Target, large ribosomal subunit protein uL18 from an unclassified bacterium: MAYKKRSNSSTAQRQLRHKRRRNSGTAERPRLTVFFSNKHVFAQVIDDLKGATLCACGTLSKDLKELAQGKAQSEAAAIVGKAIGERAKAAGVEKVYFDRSGYKYGKRLKALADAARKSGLDF

Starting nanobody, numbered sequentially along its chain: EVQLVESGGGLVQAGGSLRLSCVASGIIFRASPLAWYRQPPGNERDWVATIFEDSTDYADSVKGRFTVSRDNAKNTLYLQMNSLEPEDTATYYCWDFNNEIWGQGTLVTVSS

Structure prediction before any mutation:
Amino acid sequence: MAYKKRSNSSTAQRQLRHKRRRNSGTAERPRLTVFFSNKHVFAQVIDDLKGATLCACGTLSKDLKELAQGKAQSEAAAIVGKAIGERAKAAGVEKVYFDRSGYKYGKRLKALADAARKSGLDF
Amino acid sequence: EVQLVESGGGLVQAGGSLRLSCVASGIIFRASPLAWYRQPPGNERDWVATIFEDSTDYADSVKGRFTVSRDNAKNTLYLQMNSLEPEDTATYYCWDFNNEIWGQGTLVTVSS
């Protein structure tokens, strides 16, 4: 008989799908997401099913602040891309779903993505 | 369900202090970049401060007067506002970069 409670399953999964995360990250292939502000670049690798950030870094990170200071935005993005790739590998992550977070695929996003790929992330 | 709920706003005299809180639920709070924004009456939302892990950054207009902090055990983001000026009057919002959501806002009115 019957169905497990639809409200539990549909509520949680609809909310994830509603946020346009149908290809949302899992432990096997987490989501690499990015954010750009006027001053900073952030990247996170997220297991959306567990609700856990597996690794994260940005131009505000203590180990990246000095490297990123005074750099052009695309160069800062490359620094973050390299670092998130290295941290992801250290966390056992090889494959990701790249989530552009609605940004145009321009110099900044390309620089981040290229550096992350050079660090060994497959996407 | 992901939610952000701001509180602590109110009426305060110029030169005074106020501490805002933003309680988060359903998000990956510990590692999420979080920010405070404010919307003065009749104007657009302006960035105020960002916190990521233990690092912070501030808009020039509030640097030295405002302090952002977080308590991961309580899933709460704070904004300590000192030396308030009438131009700090605004509705203050917290923002979660990862989930791209706002709270409902809390009104701060600074009188002369």

All structures here were modeled, so every effect on binding is a prediction rather than a measurement.

## Step 1: Ile28 and Glu53

The binder's Ile28 was changed to Val and its Glu53 to Ser. Ile28, in CDR1, had rested against the target's Gly51 and Ala52, while Glu53, in CDR2, had only grazed Ala56, Ser61 and Arg87. Incorporating the pair was predicted to reduce affinity, and the starting design was kept. The variant could not be placed reliably on the target. The shorter valine may have reached its partners less well, but the two mutations could not be judged separately.

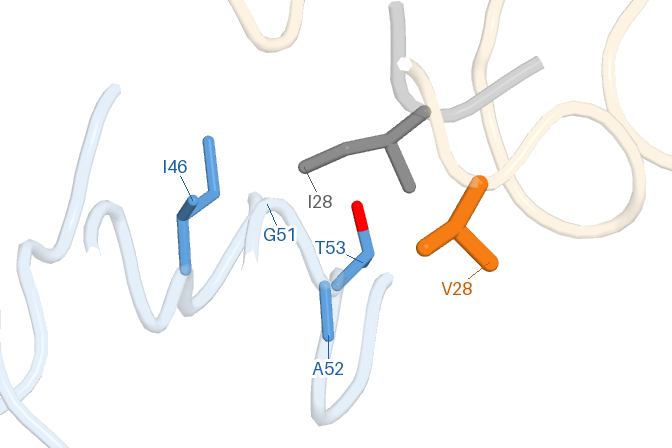
Ile28 to Val near the target's Ile46, Gly51, Ala52 and Thr53, with the old side chain gray, the new one orange and target residues blue. Throughout, dashed lines are the polar contacts of just the one model drawn; only those that persist from model to model count as bonds in the text.

## Step 2: Ala31 and Phe97

This step combined Ala31 to Asp in CDR1 with Phe97 to Ile in CDR3. The alanine had touched the target's Thr53, and the phenylalanine had lain against its Phe35. The mutations likely made the nanobody a looser binder than the starting design, and were dropped. No dependable binding mode emerged. Either a charge introduced near Thr53 or the loss of contact between aromatic rings could have been responsible.

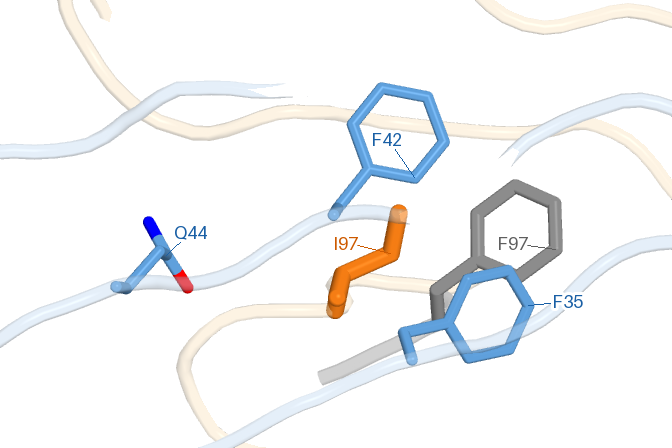
Phe97 to Ile, with the target's Phe35, Phe42 and Gln44.

## Step 3: Phe52 and Asp57

In CDR2, Phe52 became Leu and Asp57 became His. Phe52 had nestled among the target's Phe42, Ala56, Cys57 and Leu60, and Asp57 had formed a salt bridge with Lys39 and a hydrogen bond with His40. Swapping in both left a much weaker predicted binder, which was set aside. Its position on the target was uncertain, plausibly because a broad hydrophobic ring and a complementary charge had been removed at once.

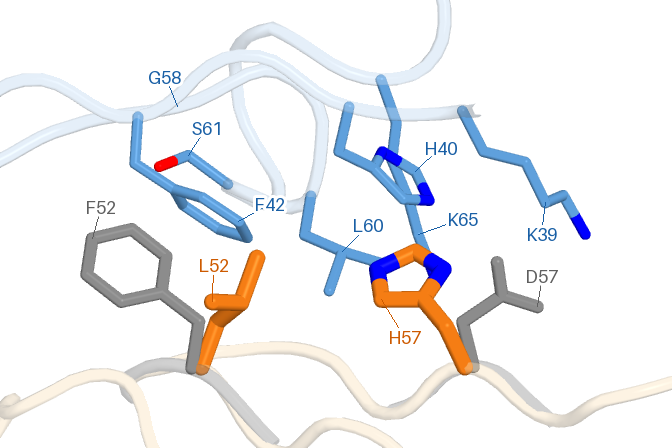
Phe52 to Leu and Asp57 to His, overlaid on the earlier pose near the target's Lys39, His40, Phe42 and Leu60.

## Step 4: Ala31 and Phe97

Ala31, beside the target's Thr53, was changed to Val, and Phe97, against its Phe35, to Leu. According to the prediction, this made the binder worse at holding the target, so the starting design stood. The model gave no trustworthy arrangement. Both replacements were nonpolar, which suggested that hydrophobicity alone was insufficient and that size or shape mattered at one or both positions.

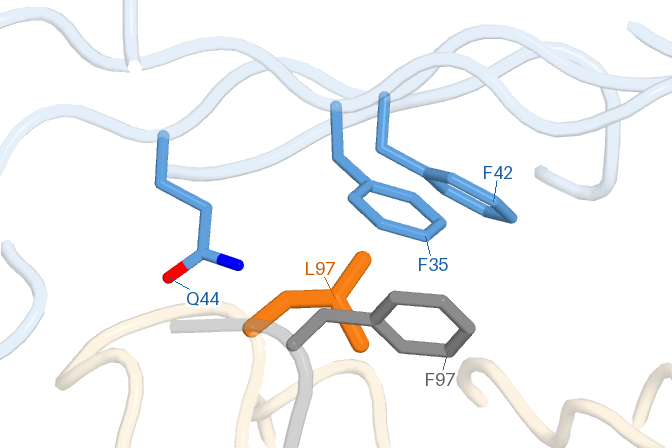
Phe97 to Leu, with the target's Phe35, Phe42 and Gln44.

## Step 5: Phe52

Phe52 to Asn was the only mutation, replacing the ring that contacted the target's Phe42, Ala56, Cys57 and Leu60. With it engineered in, the target was expected to find the binder a far looser partner, and it was rejected. The complex could not be modeled with confidence. A small polar amide probably could neither cover this largely hydrophobic patch nor repay the cost of shedding its own water.

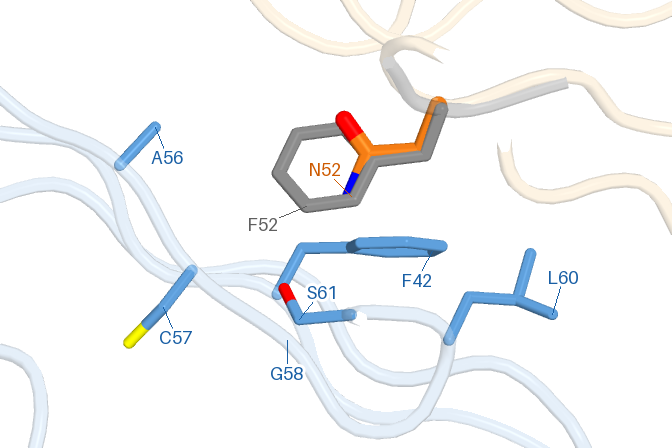
Phe52 to Asn, overlaid on the earlier pose near the target's Phe42, Ala56, Cys57 and Leu60.

## Step 6: Ala31

Ala31 to Gly removed the methyl group that had touched the target's Thr53. Relative to the starting design, predicted binding improved, and this became the best design so far.

The backbone of Gly31 now formed a hydrogen bond with the target's Gln44. Its neighbors in the binder gained hydrogen bonds too, Arg30 through its backbone to Thr53 and Ser32 to Gln44. Glycine's small size and conformational freedom probably let CDR1 settle against these strand residues. That reading was consistent with the poorer results for the larger Asp and Val, although both had been accompanied by mutations of Phe97.

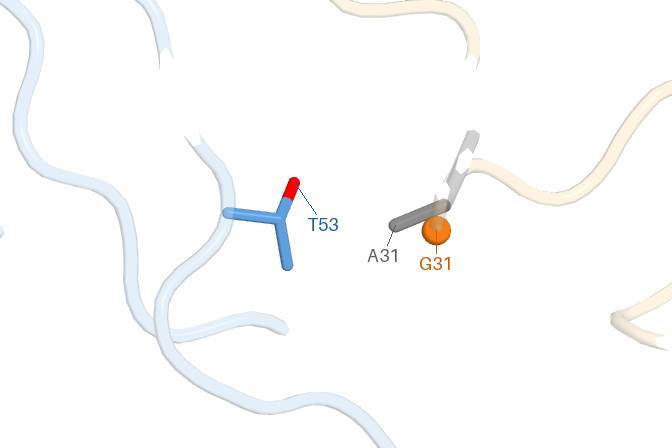
Ala31 to Gly beside the target's Thr53, with the old binder overlaid on the new pose.

## Step 7: Asp57

On the Gly31 design, Asp57 was changed to Ser. The aspartate had paired with the target's Lys39, hydrogen-bonded to His40 and touched Leu60. Incorporating serine was predicted to reduce affinity sharply, and Asp57 stayed. No reliable pose was found. Serine can form hydrogen bonds, but it is shorter and, like the mostly neutral histidine tried earlier, lacks the negative charge that Lys39 appeared to favor.

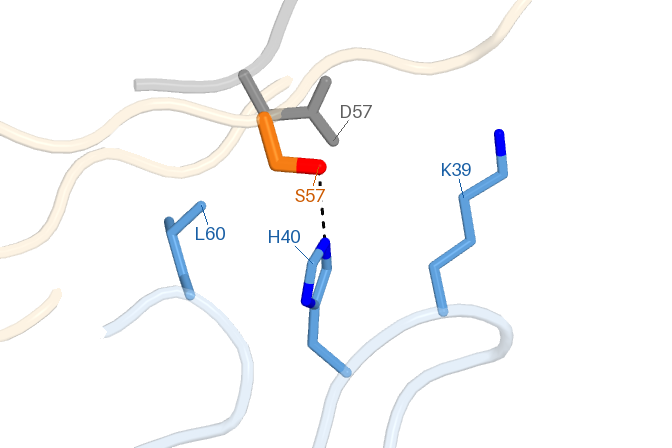
Asp57 to Ser, with the target's Lys39, His40 and Leu60.

## Step 8: Thr50 and Phe52

Thr50 to Phe was paired with Phe52 to Gln. Thr50 had leaned on the target's Leu60, and Phe52 had covered Phe42, Ala56, Cys57, Leu60 and Ser61. The pair likely made a far looser binder than the best design so far, and was discarded. Its docking was unresolved. A ring at position 50 apparently did not compensate for a polar residue at 52, and may have added crowding of its own.

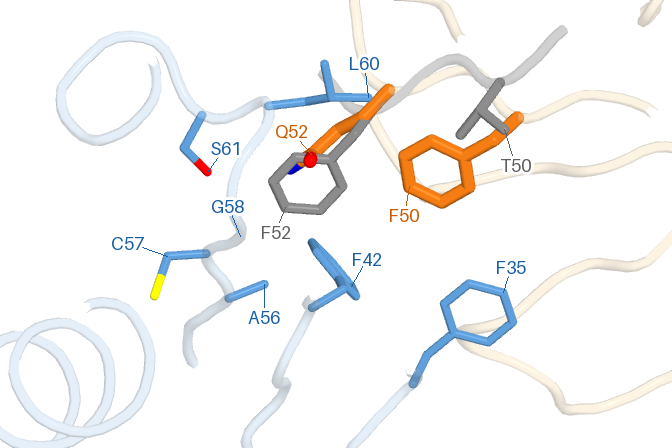
Thr50 to Phe and Phe52 to Gln, with the target's Phe35, Phe42, Ala56, Cys57 and Leu60.

## Step 9: Glu53 and Ile101

Glu53 was changed to Pro and, in CDR3, Ile101 to Leu. Glu53 had only skimmed the target's Ala56, Ser61 and Arg87, while Ile101 had touched Ala2. Swapping in these residues left a much weaker predicted binder, and neither was retained. No convincing complex was obtained, and such peripheral contacts did not explain so large a loss. Proline may have distorted the backbone next to the binder's Phe52, though its effect was not isolated.

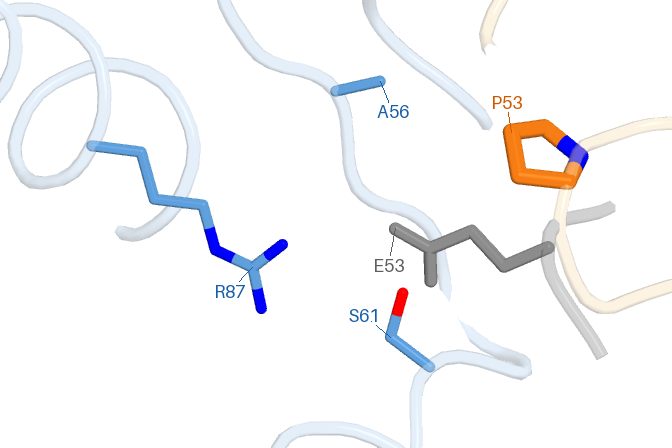
Glu53 to Pro, with the target's Ala56, Ser61 and Arg87.

## Step 10: Phe52

Phe52 to Asn was tried on the Gly31 design, where the ring met the target's Phe42, Ala56, Cys57, Leu60 and Ser61. According to the prediction, it made the binder far worse at holding the target, and Phe52 was kept. The binding mode was again uncertain. The added hydrogen bonds of CDR1 seemed unable to substitute for hydrophobic burial in CDR2.

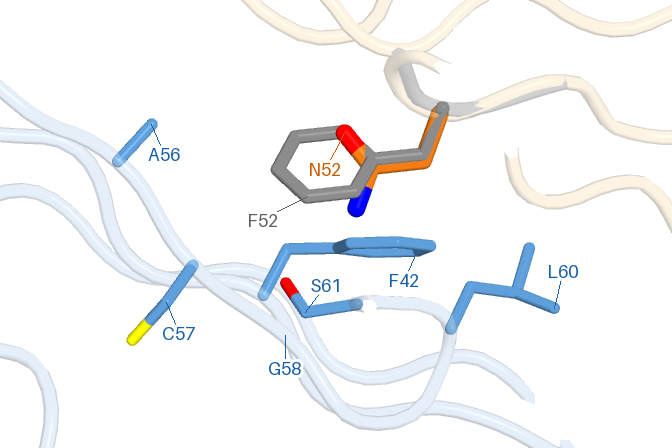
Phe52 to Asn, overlaid on the earlier pose near the target's Phe42, Ala56, Cys57, Leu60 and Ser61.

## Step 11: Ser32

Ser32 to Ala removed a hydroxyl from the CDR1 residue that hydrogen-bonded to the target's Gln44. With this mutation in place, the target was expected to find the binder a looser partner, so serine stayed.

Ala32 hardly reached Gln44, and the binder shifted. Its Asn98 gained contact with the target's Phe35, but Gly31 lost its bond to Gln44, Ile28 left Ala52, and Phe52 left Leu60. The hydroxyl had probably helped to position the binder well beyond its own contact.

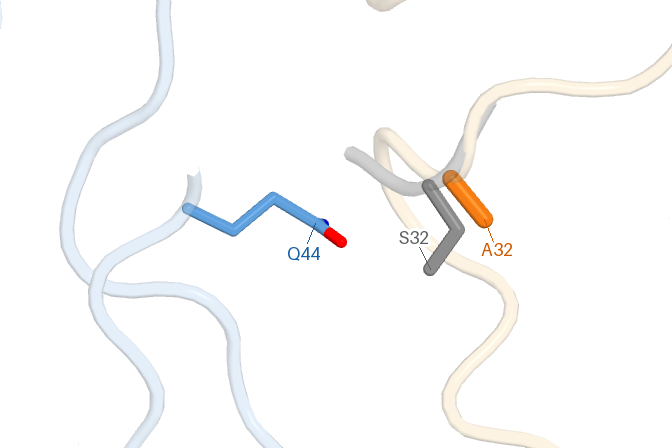
Ser32 to Ala, with the target's Gln44.

## Step 12: Ile28 and Phe97

Ile28, against the target's Gly51 and Ala52, became Tyr, and Phe97, against its Phe35, became Met. Relative to the best design so far, predicted binding deteriorated, and both mutations were dropped.

Tyr28 kept the same partners, while Met97 spread across the target's Thr33, Val34, Phe35, Phe42, Ala43 and Gln44. The binder moved, bringing its Trp95 onto Phe35 but breaking the backbone hydrogen bond from its Arg30 to Thr53. The wider contact may have come at the expense of CDR1's fit, though either mutation could have caused the movement.

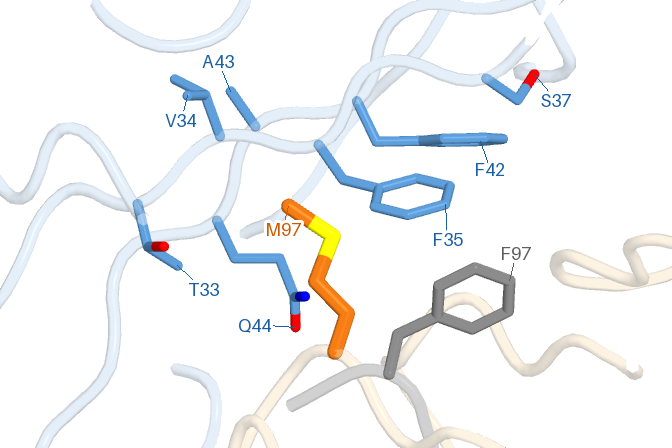
Phe97 to Met, with the target's Thr33, Val34, Phe35, Phe42, Ala43 and Gln44.

## Step 13: Ser55 and Asn98

Ser55 to Glu in CDR2 was combined with Asn98 to Gln in CDR3. Ser55 had touched the target's Leu60 and hydrogen-bonded to its backbone, whereas Asn98 had only brushed His18, Arg31, Thr33, Gln44 and Ile46. Incorporating both was predicted to boost affinity, and the variant became the best design so far.

Glu55 gave up the bond to the backbone but extended along the target's Leu60, Ser61 and Lys62, and formed a salt bridge with Lys65 in a helix. Gln98 hydrogen-bonded to Gln44, while the binder's Glu100 lost contact with the target's Gln15. Both longer side chains appeared to reach polar partners that the shorter ones had missed, so neither could be given the credit alone.

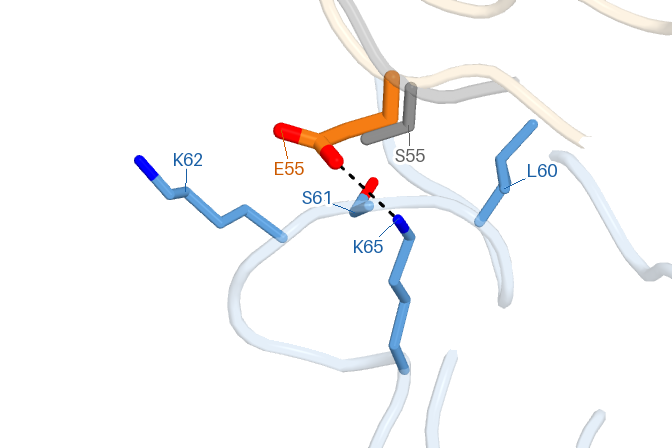
Ser55 to Glu, with the target's Leu60, Ser61, Lys62 and Lys65.

## Step 14: Phe52

With Glu55 and Gln98 carried forward, Phe52 was changed to Asn at its site on the target's Phe42, Ala56, Cys57 and Leu60. This likely made a far looser binder than the best design so far, and it was not adopted. The variant had no well-defined placement, suggesting that even with a new salt bridge nearby, the interface depended on the ring.

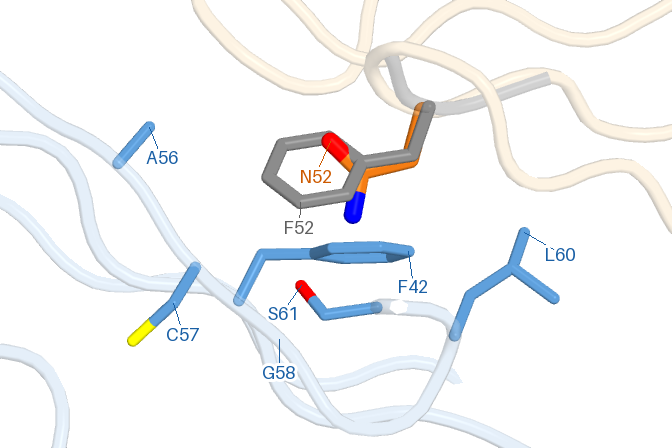
Phe52 to Asn, overlaid on the earlier pose near the target's Phe42, Ala56, Cys57 and Leu60.

## Step 15: Glu55 and Phe97

Glu55 was changed to Trp and Phe97 to Ser. The glutamate had run along the target's Leu60, Ser61 and Lys62 and paired with Lys65, and the phenylalanine had met Phe35. Swapping in the pair left a much weaker predicted binder, which was discarded. Its orientation could not be established. Losing a charge beside the lysines, losing a ring beside Phe35, or both could have accounted for this.

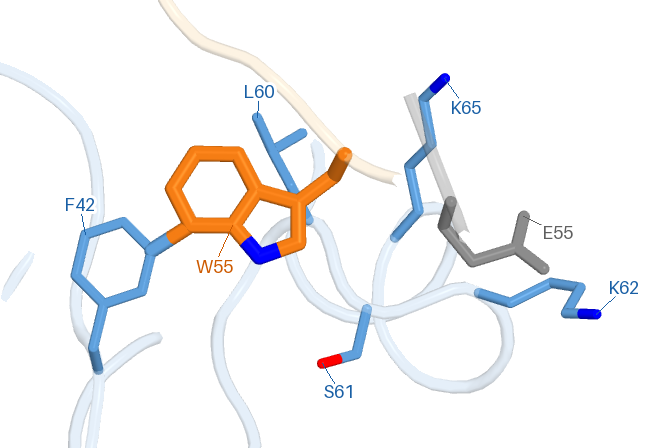
Glu55 to Trp, with the target's Leu60, Ser61, Lys62 and Lys65.

## Step 16: Phe52 and Asp54

Phe52 to Asn was joined by Asp54 to Glu. Phe52 had occupied the target's patch of Phe42, Ala56, Cys57 and Leu60, while Asp54 had made no lasting contact. According to the prediction, the pair made the binder far worse at holding the target, and it was rejected. No credible pose resulted. Asn52 had caused a similar loss by itself and was the likelier culprit.

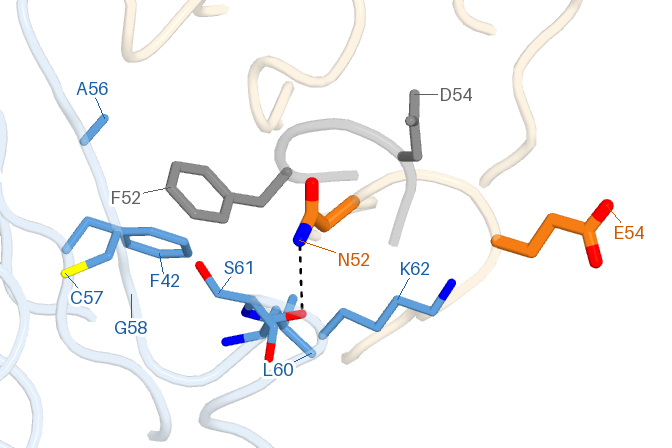
Phe52 to Asn and Asp54 to Glu, with the target's Phe42, Ala56, Cys57, Leu60 and Lys62.

## Step 17: Phe52 and Glu55

Phe52 to Asn was combined with Glu55 to Ser, altering both the ring on the target's Phe42 patch and the salt bridge to its Lys65. With these engineered in, the target was expected to find the binder a far looser partner, so the best design so far was unchanged. The complex remained ill-defined. Asn52 probably sufficed to explain this, leaving the separate value of Glu55 unknown.

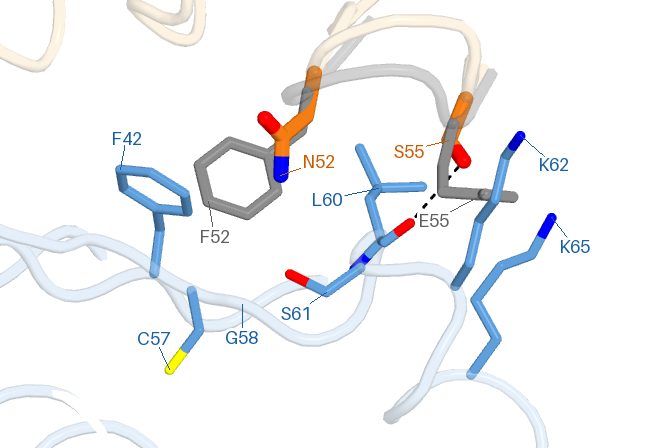
Phe52 to Asn and Glu55 to Ser, with the target's Phe42, Leu60, Lys62 and Lys65.

## Step 18: Asp54 and Thr56

In CDR2, Asp54 became Glu and Thr56 became Ala. Asp54 had had no stable partner, and Thr56 had only grazed the target's Leu60 and Lys65. Relative to the best design so far, predicted binding improved, and both mutations were kept.

Glu54 likewise found no stable partner, the binder's Ala56 just brushed Leu60, and its Glu55 lost contact with Ser61. These contacts did not explain the gain, which may have reflected a subtle change in the loop's conformation.

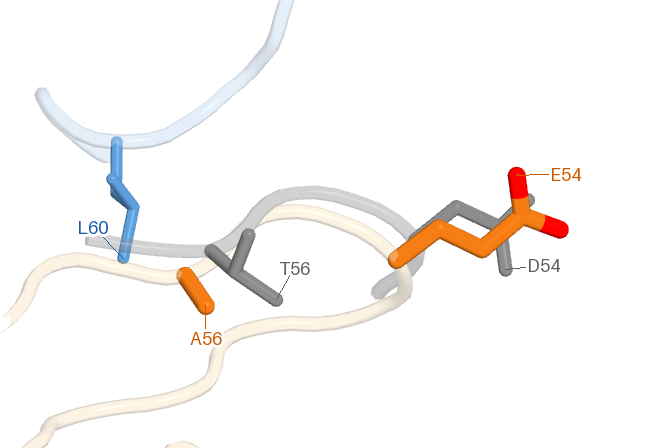
Thr56 to Ala and Asp54 to Glu, with the target's Leu60.

## The resulting design and its interface

The best design overall carried Ala31 to Gly, Asp54 to Glu, Ser55 to Glu, Thr56 to Ala and Asn98 to Gln. It was predicted to bind far better than the starting nanobody, although its interface was modeled with only moderate confidence.

Final sequence: EVQLVESGGGLVQAGGSLRLSCVASGIIFRGSPLAWYRQPPGNERDWVATIFEEEADYADSVKGRFTVSRDNAKNTLYLQMNSLEPEDTATYYCWDFQNEIWGQGTLVTVSS

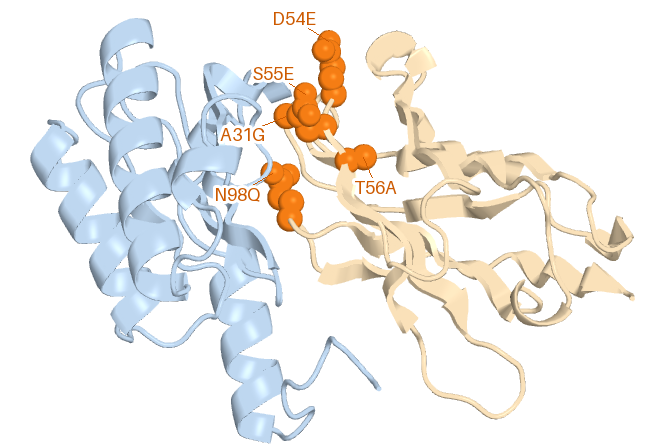
The whole final complex, with the target pale blue, the binder pale orange and side chains that differ from the start as orange spheres.

The predictions favored an aromatic ring at binder position 52, set against the target's Phe42, Ala56, Cys57 and Leu60, and an aspartate at 57 facing Lys39 and His40. In CDR1 they favored glycine at 31 and a hydroxyl at 32, allowing hydrogen bonds to the target's Gln44 and Thr53. These preferences had the firmest support, since each was tested by a single mutation.

Paired mutations gave more tentative support to an acidic side chain at 55 reaching the target's Lys65, a long amide at 98 reaching Gln44, phenylalanine at 97 against Phe35, and isoleucine at 28 against Gly51 and Ala52. The binder's Pro33, on Phe35 and Phe42, and its framework Trp47, on Lys39, also contributed contacts but were never varied.

The predictions argued against a small polar residue at 52, loss of the charge at 57 or the hydroxyl at 32, and, less certainly, bulk at 31 or proline at 53. They also cautioned against gaining contact area at the cost of the hydrogen bonds made by CDR1.